User: What is the target, and where does the binder sit on it?

Reply: It is a HepT-like domain-containing protein from Ignavibacteria. The site is mostly helical, mixing hydrophobic side chains with polar and charged ones.

User: Here are the sequences.

Target: MHNQRYLQEVALELENLTFLIQELQKIIDAQELNEPDIVLKTATSSFMAQYYTGIENILKRISKYFSIPLPKSDSWHFELFSFFCNPPHSHLPILFTDDIKNEINELRKFRHRFHHGYSFTLEWDELLIGAKTVIDTFKPFSQNVNSFLQKSIKINS

Starting minibinder: SSSSAIDEAILDEAEERVDRLLESADKDDGYWFNAKILRQALQHAKKSKSDRYVRIVLALVRIFLRP

The predicted pose of the binder on its target:
Amino acid sequence: MHNQRYLQEVALELENLTFLIQELQKIIDAQELNEPDIVLKTATSSFMAQYYTGIENILKRISKYFSIPLPKSDSWHFELFSFFCNPPHSHLPILFTDDIKNEINELRKFRHRFHHGYSFTLEWDELLIGAKTVIDTFKPFSQNVNSFLQKSIKINS
Amino acid sequence: SSSSAIDEAILDEAEERVDRLLESADKDDGYWFNAKILRQALQHAKKSKSDRYVRIVLALVRIFLRP
């Protein structure tokens, strides 16, 4: 059994997201950025996209541990997201509680647009709203993941 | 200064890692598009000579290249 490996991999992704949040917060706190250049727009949009990628990596690792196959349809990103909503798929935890579900789903849609090049024309105002969403959703999300991991440790010890 | 020289070596290594991804990735893939964006950001940060922009872009590359 590789319970410890899966727990360590999820914890590592949370640490990577914590680092991402710290870097994004520094950009927002600068407040000098009313008219940012291409570097700051690119960085902000890239951090937003990578935030959801990190969330999705956590979802995949949890699904794999419970032997739940990843969705295979053209909408598989949304289906995987839905597995962790209320009601959850099978035995999966509810990670997207009502306080963060809609906000994180918007970040999933943003990542899709980013990967297809549509994010380059976003105004800074829109990017700042998204960056705030990233920062505001991380603590509740990480608490939901950590609560589940603590339950997993107790069950398997 | 010595800290600028260290940052340039780190930037060069990051650029090489991103270039390898661009050579291996499918151009229709969002992963390739993301790597291209990061490469452009690296080039702009180097030209800017801004320690802040360099550190921001290095943070992006670190996150992008995570396993």
């Amino acid at each position: 059994m590789h319970n410890q490996r899966y727990l360590q991999e999820v914890a590592l992704e949370l640490e990577n997201l914590t680092f991402l949040i710290q870097e994004l917060q520094k950009i927002i706190d600068a407040q000098e950025l009313n008219e940012p250049d291409i570097v700051l727009k690119t960085a902000t949009s890239s951090f937003m996209a990578q935030y959801y990628t990190g969330i999705e990596n956590i979802l995949k690792r949890i699904s794999k541990y419970f032997s739940i196959p990843l969705p295979k349809s053209d909408s598989w990103h949304f289906e995987l997201f839905s597995f962790f909503c209320n009601p959850p798929h099978s035995h999966l935890p509810i990670l997207f509680t009502d306080d963060i579900k809609n906000e994180i789903n918007e970040l999933r849609k943003f990542r899709h647009r980013f990967h297809h090049g549509y994010s380059f024309t976003l105004e800074w105002d829109e990017l700042l709203i998204g960056a705030k969403t990233v920062i505001d959703t991380f603590k509740p999300f990480s608490q939901n993941v950590n609560s589940f991991l603590q339950k997993s440790i107790k069950i398997n010890s | 200064s010595s800290s600028s020289a260290i940052d340039e070596a780190i930037l060069d290594e990051a650029e090489e890692r991103v270039d390898r991804l661009l050579e291996s990735a499918d151009k229709d893939d969002g992963y390739w598009f993301n790597a291209k964006i990061l490469r452009q950001a690296l080039q702009h940060a180097k030209k800017s000579k801004s320690d802040r922009y360099v550190r921001i872009v290095l943070a992006l590359v670190r996150i992008f290249l995570r396993p």

Reply: The binder engages mainly through its second and third helices. All structures and binding changes here are computed, with no measurement to confirm them.

User: Binder Phe33, in the second helix, rests on the target's His115, Gly117 and Phe120. Is F33D neutral for binding?

Reply: No, it is predicted to be very detrimental, leaving no reliable pose. A small, charged aspartate probably cannot replace the ring's broad packing surface. The starting sequence remains the working design.

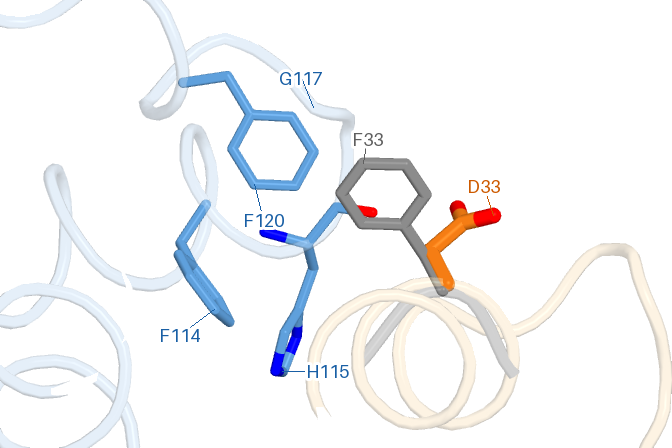
F33D overlaid on the earlier pose near Phe114, His115, Gly117 and Phe120, with the old side chain gray, the new one orange and target residues blue. These views use one predicted model apiece and draw its polar contacts as dashes; some don't hold up in repeat predictions, and the text doesn't count them.

User: Binder Arg62, in the third helix, lies against target Phe19. Does R62E favour binding or disfavour it?

Reply: It strongly disfavours it in the prediction, and the binder's placement becomes uncertain. Arginine's long chain and positive charge may suit an aromatic face much better than glutamate does. Arg62 stays.

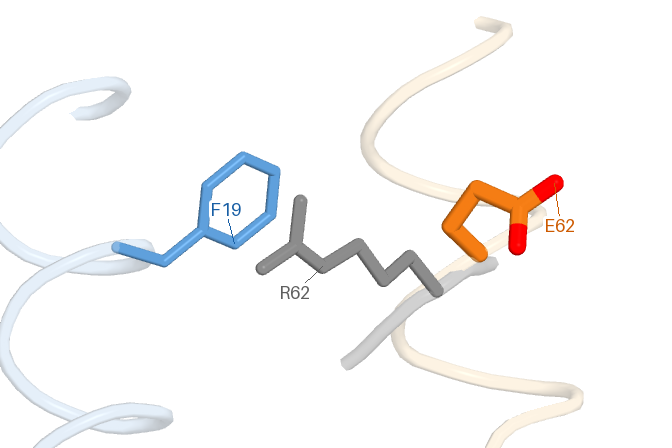
R62E beside target Phe19.

User: Binder Asn34, in the second helix, touches target Phe114. Evaluate N34D against the working design.

Reply: It probably outperforms it. Asp34 hydrogen-bonds to target His115, and binder Ile56 gains contact with target Phe47. A carboxylate may make a better partner for the histidine than the similarly sized amide. This candidate becomes the working design.

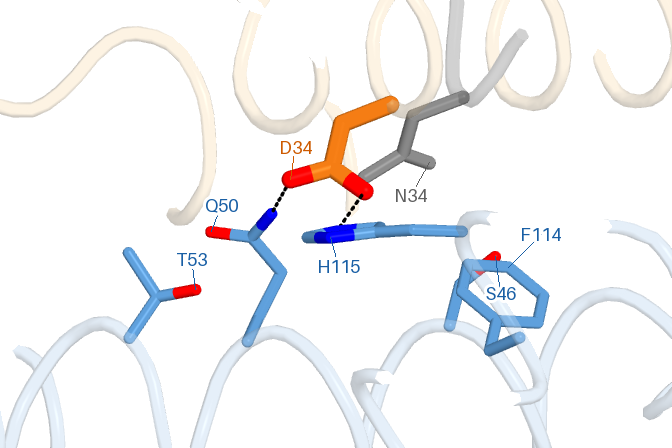
N34D among target Ser46, Gln50, Thr53, Phe114 and His115.

User: In the binder's third helix, Ala59 meets target Phe19 and Glu23, and Arg62 meets Phe19. Is A59V with R62P neutral?

Reply: No, the predicted loss is large, with no dependable pose, so both are dropped. Proline disrupts helices and valine fits them less well than alanine, so either could contribute.

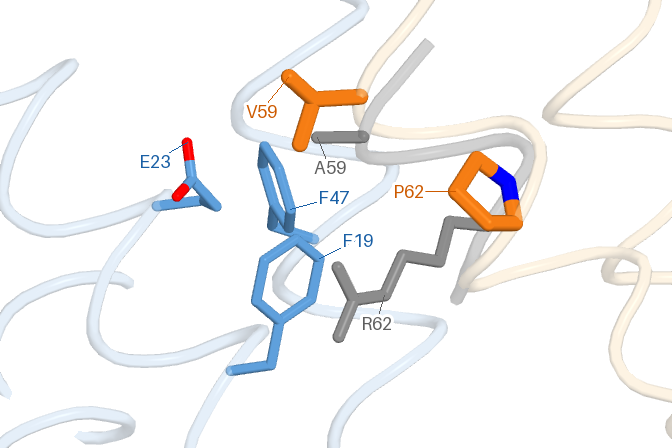
A59V and R62P near target Phe19, Glu23 and Phe47.

User: Binder Arg66, in the tail, forms a salt bridge with target Glu13 and touches Asn16, while Arg62 covers Phe19. Does R62Y with R66L favour binding?

Reply: The pair is predicted to disfavour it heavily, yielding no convincing complex. Removing both positive charges near an acidic residue may be costly, though their effects cannot be separated. Neither swap is kept.

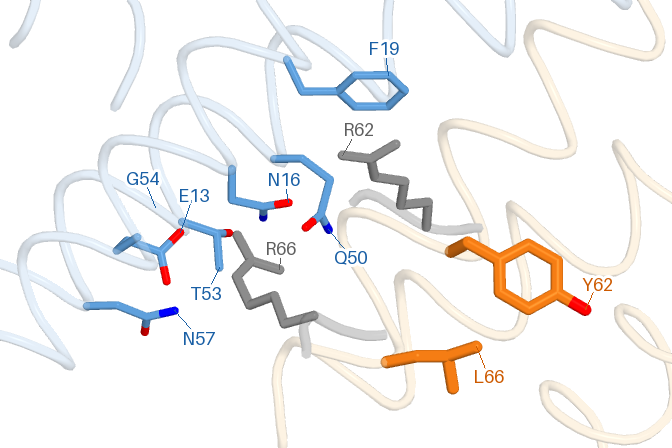
R62Y and R66L overlaid on the earlier pose near target Glu13, Asn16 and Phe19.

User: Binder Phe33 and Asp34 both contact target His115, and Arg52, in the third helix, grazes target Ile27, Ala30 and Leu40. Evaluate F33S, D34N and R52W together.

Reply: They probably fall far below the working design, which stands. No pose is trustworthy. The candidate undoes the helpful aspartate and removes the ring beside it, so the tryptophan need not be responsible.

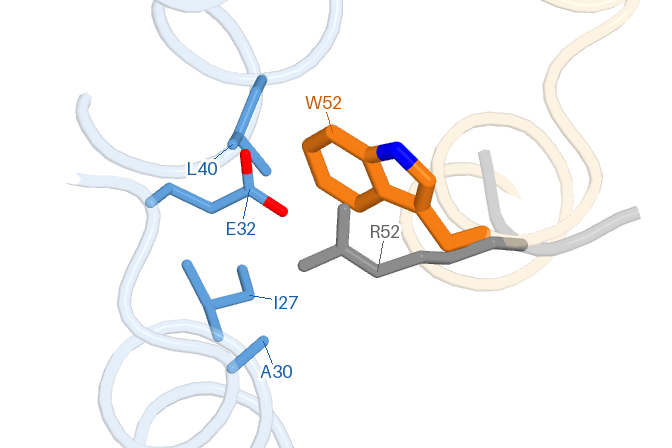
R52W overlaid on the earlier pose near target Ile27, Ala30, Glu32 and Leu40.

User: Binder Tyr53, in the third helix, hydrogen-bonds to target Asp37 and rests against it and Val39. Arg52 is peripheral, and Ala59 faces Phe19 and Glu23. Are R52K, Y53V and A59M neutral together?

Reply: No, they are computed to be very detrimental and are discarded. Without a settled pose, the contacts cannot explain which swap matters.

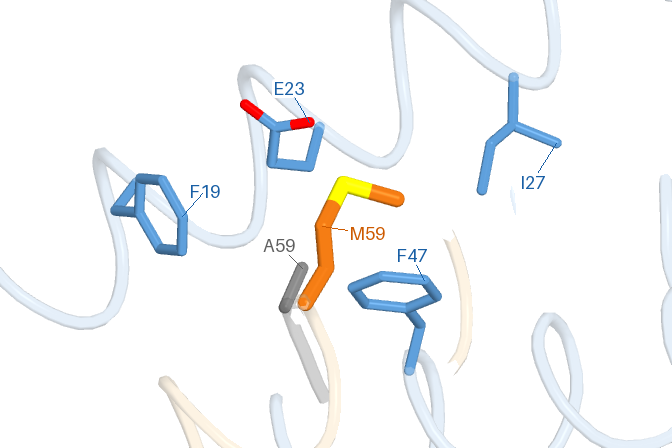
A59M near target Phe19, Glu23, Ile27 and Phe47.

User: Does Y53S alone, at that same contact with target Asp37 and Val39, favour binding or disfavour it?

Reply: Neither, the prediction suggests. Ser53 still touches Val39, but the Asp37 contacts disappear, as does binder Ile56's contact with target Phe47. The tyrosine's hydrogen bond apparently adds little. The working design is unchanged.

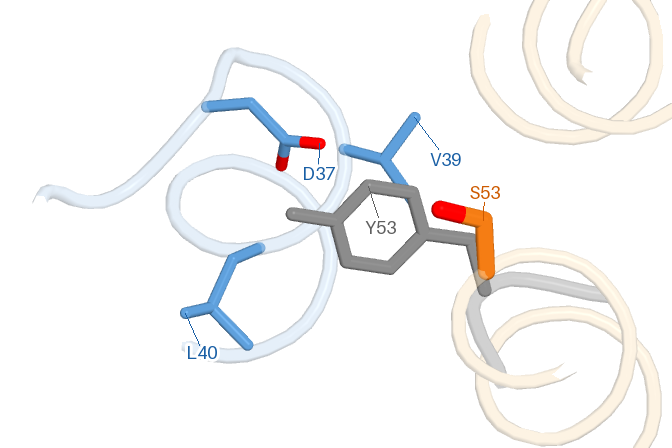
Y53S beside target Asp37, Val39 and Leu40.

User: Binder Gly30, early in the second helix, skims target His115, Phe33 leans on it, and Arg66 pairs with target Glu13. Evaluate G30N, F33D and R66N together.

Reply: They probably underperform the working design and are set aside. Asn30 reaches target Arg111, Asp33 touches His115, and Asn66 hydrogen-bonds to Asn16 without the Glu13 salt bridge. Losing the ring is a plausible cost, given F33D alone, although here a pose survives.

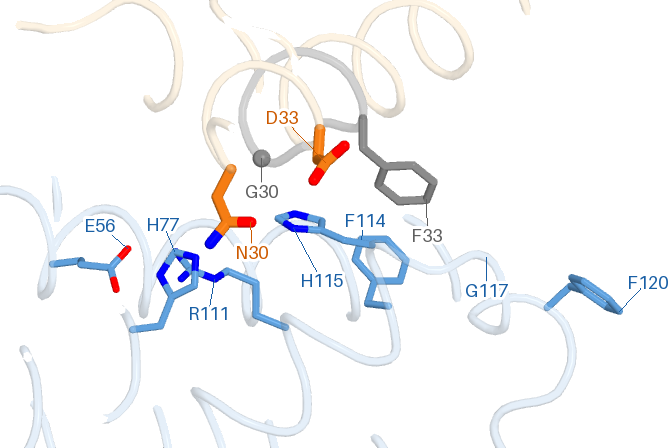
G30N and F33D near target Glu56, Arg111, Phe114 and His115.

User: Binder Tyr31 brushes target Asn57, Asp34 bonds to His115, and Leu60, in the third helix, sits against Ala43, Ser46 and Phe47. Are Y31Q, D34Y and L60Y neutral together?

Reply: No, predicted binding drops sharply, and no clear pose emerges. Tyrosine at 60 might crowd the target helix, while tyrosine at 34 removes the useful carboxylate. None is retained.

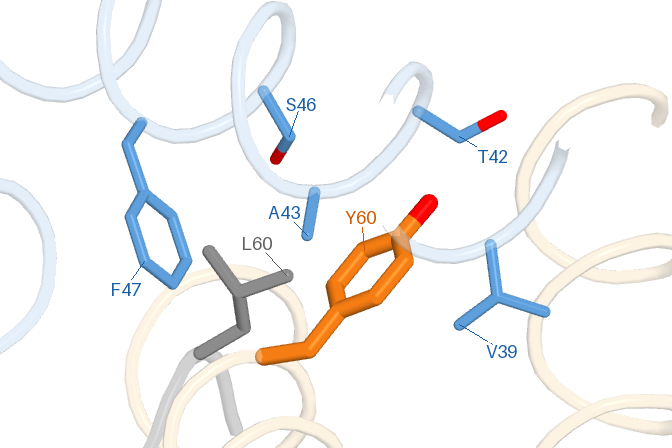
L60Y facing target Thr42, Ala43, Ser46 and Phe47.

User: Binder Ile63, late in the third helix, nestles among target Phe19, Leu20, Phe47 and Gln50, with a backbone hydrogen bond to Asn16. Arg66 pairs with Glu13. Does I63F with R66N favour binding?

Reply: It strongly disfavours it in the model, with no credible placement. Phenylalanine may be too bulky for that pocket, though the second swap clouds the attribution. Both are dropped.

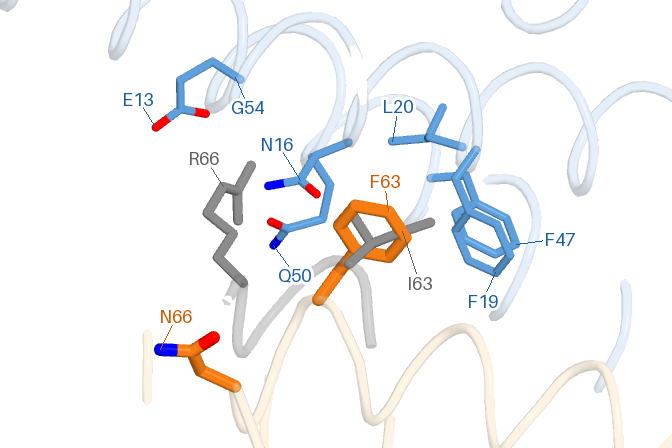
I63F and R66N near target Glu13, Asn16, Phe19, Leu20 and Phe47.

User: Binder Ile37, in the second helix, touches target Phe114, and Arg62 touches Phe19. Evaluate I37F with R62H.

Reply: It probably underperforms the working design, which stays. Phe37 spreads across target Ser46, Ala49, Phe114 and Phe120, and His62 keeps Phe19. The wider contact does not explain the decline; giving up arginine might, as R62E suggests.

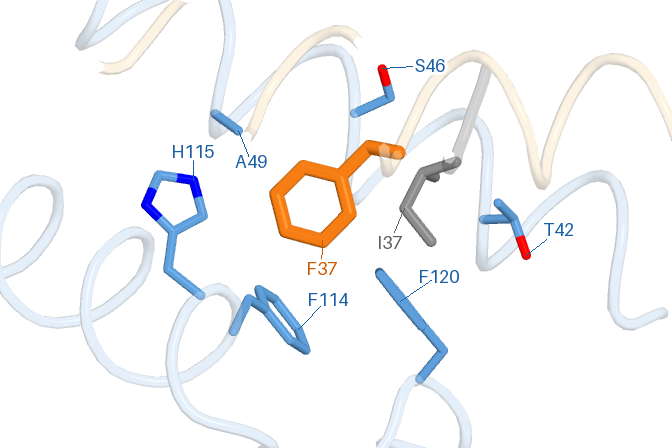
I37F among target Ser46, Ala49, Phe114 and Phe120.

User: Binder Asp34 bonds to target His115, Ala59 faces Phe19 and Glu23, and Arg66 pairs with Glu13. Are D34P, A59D and R66E neutral together?

Reply: No, they are expected to be very detrimental, and the pose is unresolved. Proline may distort the second helix, and the new acids would face the target's glutamates. All are discarded.

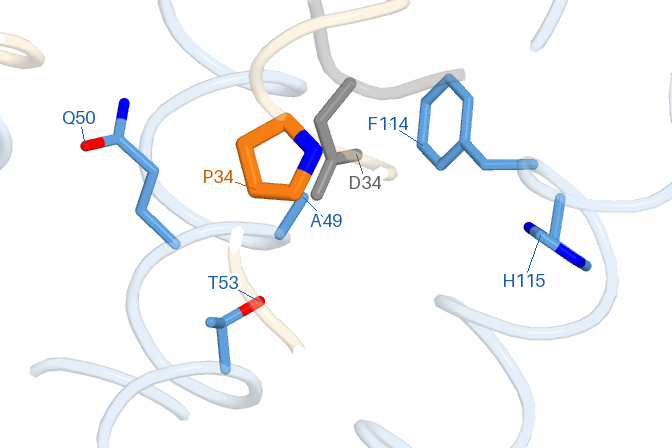
D34P near target Ala49, Gln50, Thr53, Phe114 and His115.

User: Binder Phe33 rests on target His115, Tyr53 on Asp37 and Val39, and Arg66 reaches Glu13. Do F33L, Y53F and R66N favour binding?

Reply: They markedly disfavour it in the prediction, giving no reliable complex, and are not kept. Since position 53 tolerates serine, suspicion falls more on losing Phe33 or Arg66.

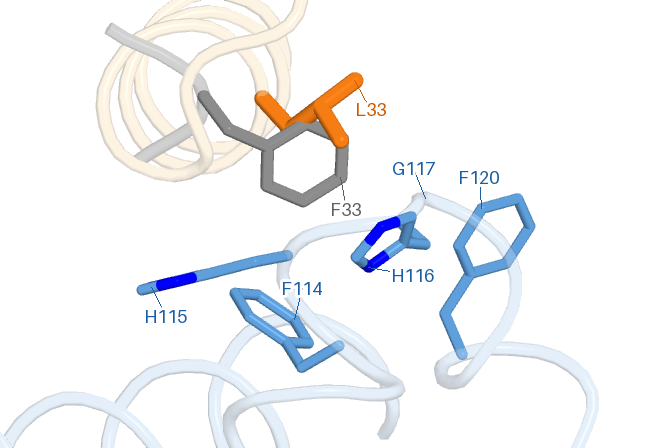
F33L near target Phe114, His115, Gly117 and Phe120.

User: Binder Gly30 skims target His115, Ala59 meets Phe19 and Glu23, and Leu60 meets Ala43, Ser46 and Phe47. Evaluate G30N, A59K and L60A together.

Reply: They probably outperform the working design, and together they replace it. Asn30 hydrogen-bonds to target Glu56 and touches Arg111. Lys59 keeps the packing and adds a salt bridge to Glu23, despite the target's positive Lys26 nearby. Ala60 retains Phe47, and its backbone bonds to Gln50.

Binder Asp34, Ala41 and Phe64 also gain contacts with target Ala49, Thr42 and Gln50, respectively. The smaller residue at 60 may let the helices settle closer, but no swap earns individual credit.

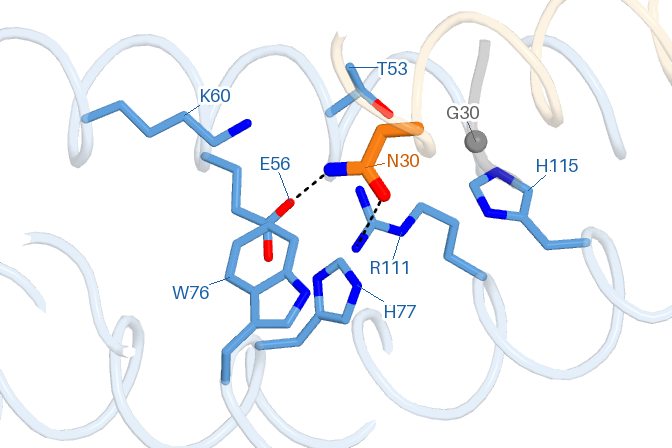
G30N near target Thr53, Glu56, Arg111 and His115.

User: Binder Asp29, at the start of the second helix, has no lasting target contact, while Ile63 occupies the pocket by target Phe19 and Phe47. Is D29E with I63V neutral?

Reply: No, it is predicted to be beneficial, and becomes the working design. Glu29 touches target Trp76 and hydrogen-bonds to His77. Val63 preserves isoleucine's contacts, though binder Ile56 loses Phe47. Glutamate's extra reach is a plausible explanation, but neither swap appears alone.

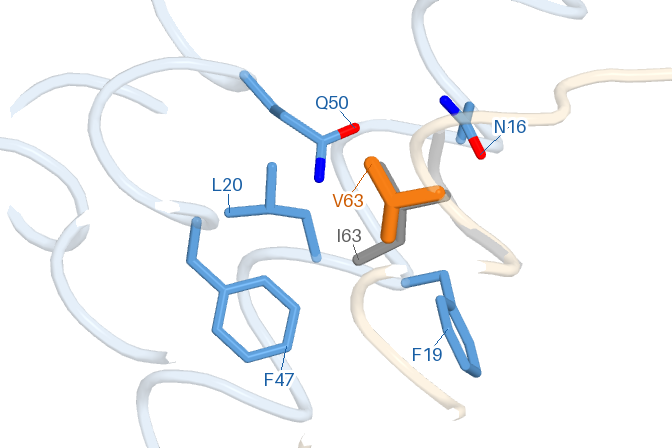
I63V among target Asn16, Phe19, Leu20, Phe47 and Gln50.

User: Binder Tyr53 now lies against target Asp37, Val39 and Leu40. Does Y53S favour binding or disfavour it in this setting?

Reply: Neither, going by the prediction, so tyrosine stays. Ser53 keeps only Val39. Binder Ile56 loses target Ile27, while Asp34 regains its hydrogen bond to His115. Again the ring seems dispensable.

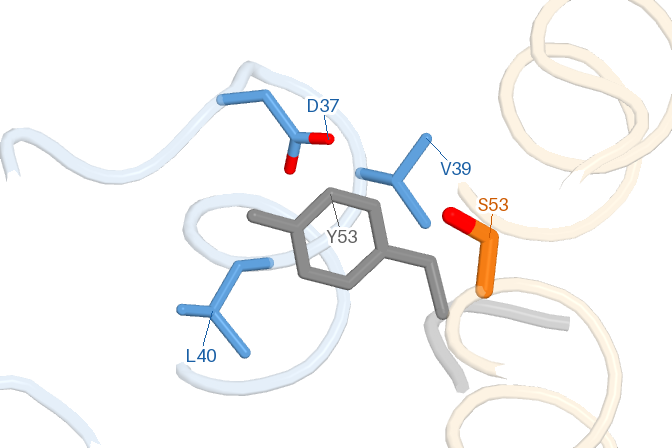
Y53S near target Asp37, Val39 and Leu40.

User: Binder Tyr53 has those same neighbours, and Arg66 pairs with target Glu13. Evaluate Y53R with R66N.

Reply: It probably matches the working design and is not adopted. Arg53 forms a salt bridge with target Asp37 and touches Val39, while Asn66 trades Glu13 for a backbone hydrogen bond to Asn16. Binder Phe33 gains target His116, and Asp34 bonds to His115 but loses Gln50. The changes may offset one another, or each may matter little.

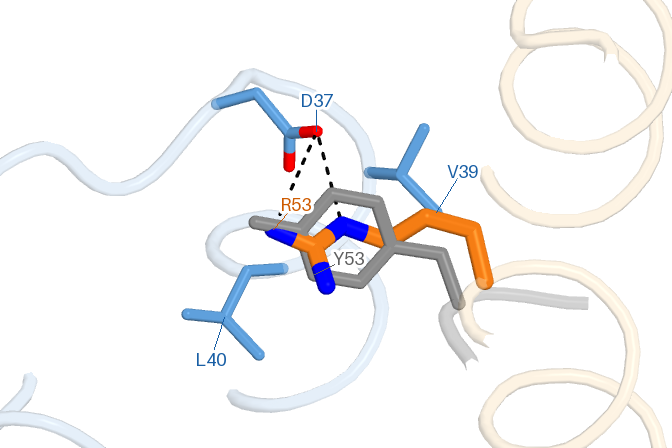
Y53R beside target Asp37, Val39 and Leu40.

User: Which design is best overall?

Reply: The one carrying D29E, G30N, N34D, A59K, L60A and I63V. It has a confidently modelled interface and is predicted to bind far better than the starting design.

Final sequence: SSSSAIDEAILDEAEERVDRLLESADKDENYWFDAKILRQALQHAKKSKSDRYVRIVLKAVRVFLRP

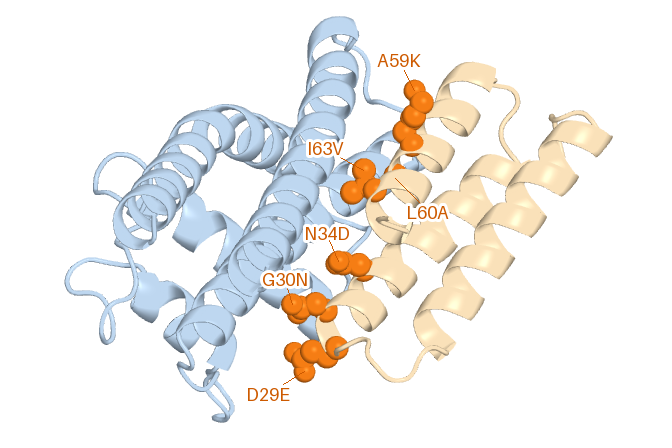
The final complex, with the target pale blue, the binder pale orange and side chains that differ from the start as orange spheres.

User: What does this target want from a binder?

Reply: On the binder's second helix, the predictions favour an aromatic ring at 33 against target His115 and aspartate at 34, which in the final model pairs with Arg111 and hydrogen-bonds to Thr53. Glu29 and Asn30 add polar links to the target's His77 and Glu56, and Ile37 packs against Phe114.

On the third helix, they favour arginine at 62 over target Phe19, lysine at 59 beside Glu23, and compact hydrophobic residues at 60 and 63 against Phe47. Support for 29, 30, 59, 60 and 63 comes only from combined swaps. Position 53 is tolerant, and Arg66 complements target Glu13 but appears replaceable in at least one setting.

The clearest things to avoid are acids at 33 and 62. With less certainty, the predictions also argue against helix prolines, aromatic bulk at 60 or 63, and negative charges facing the target's Glu13 and Glu23.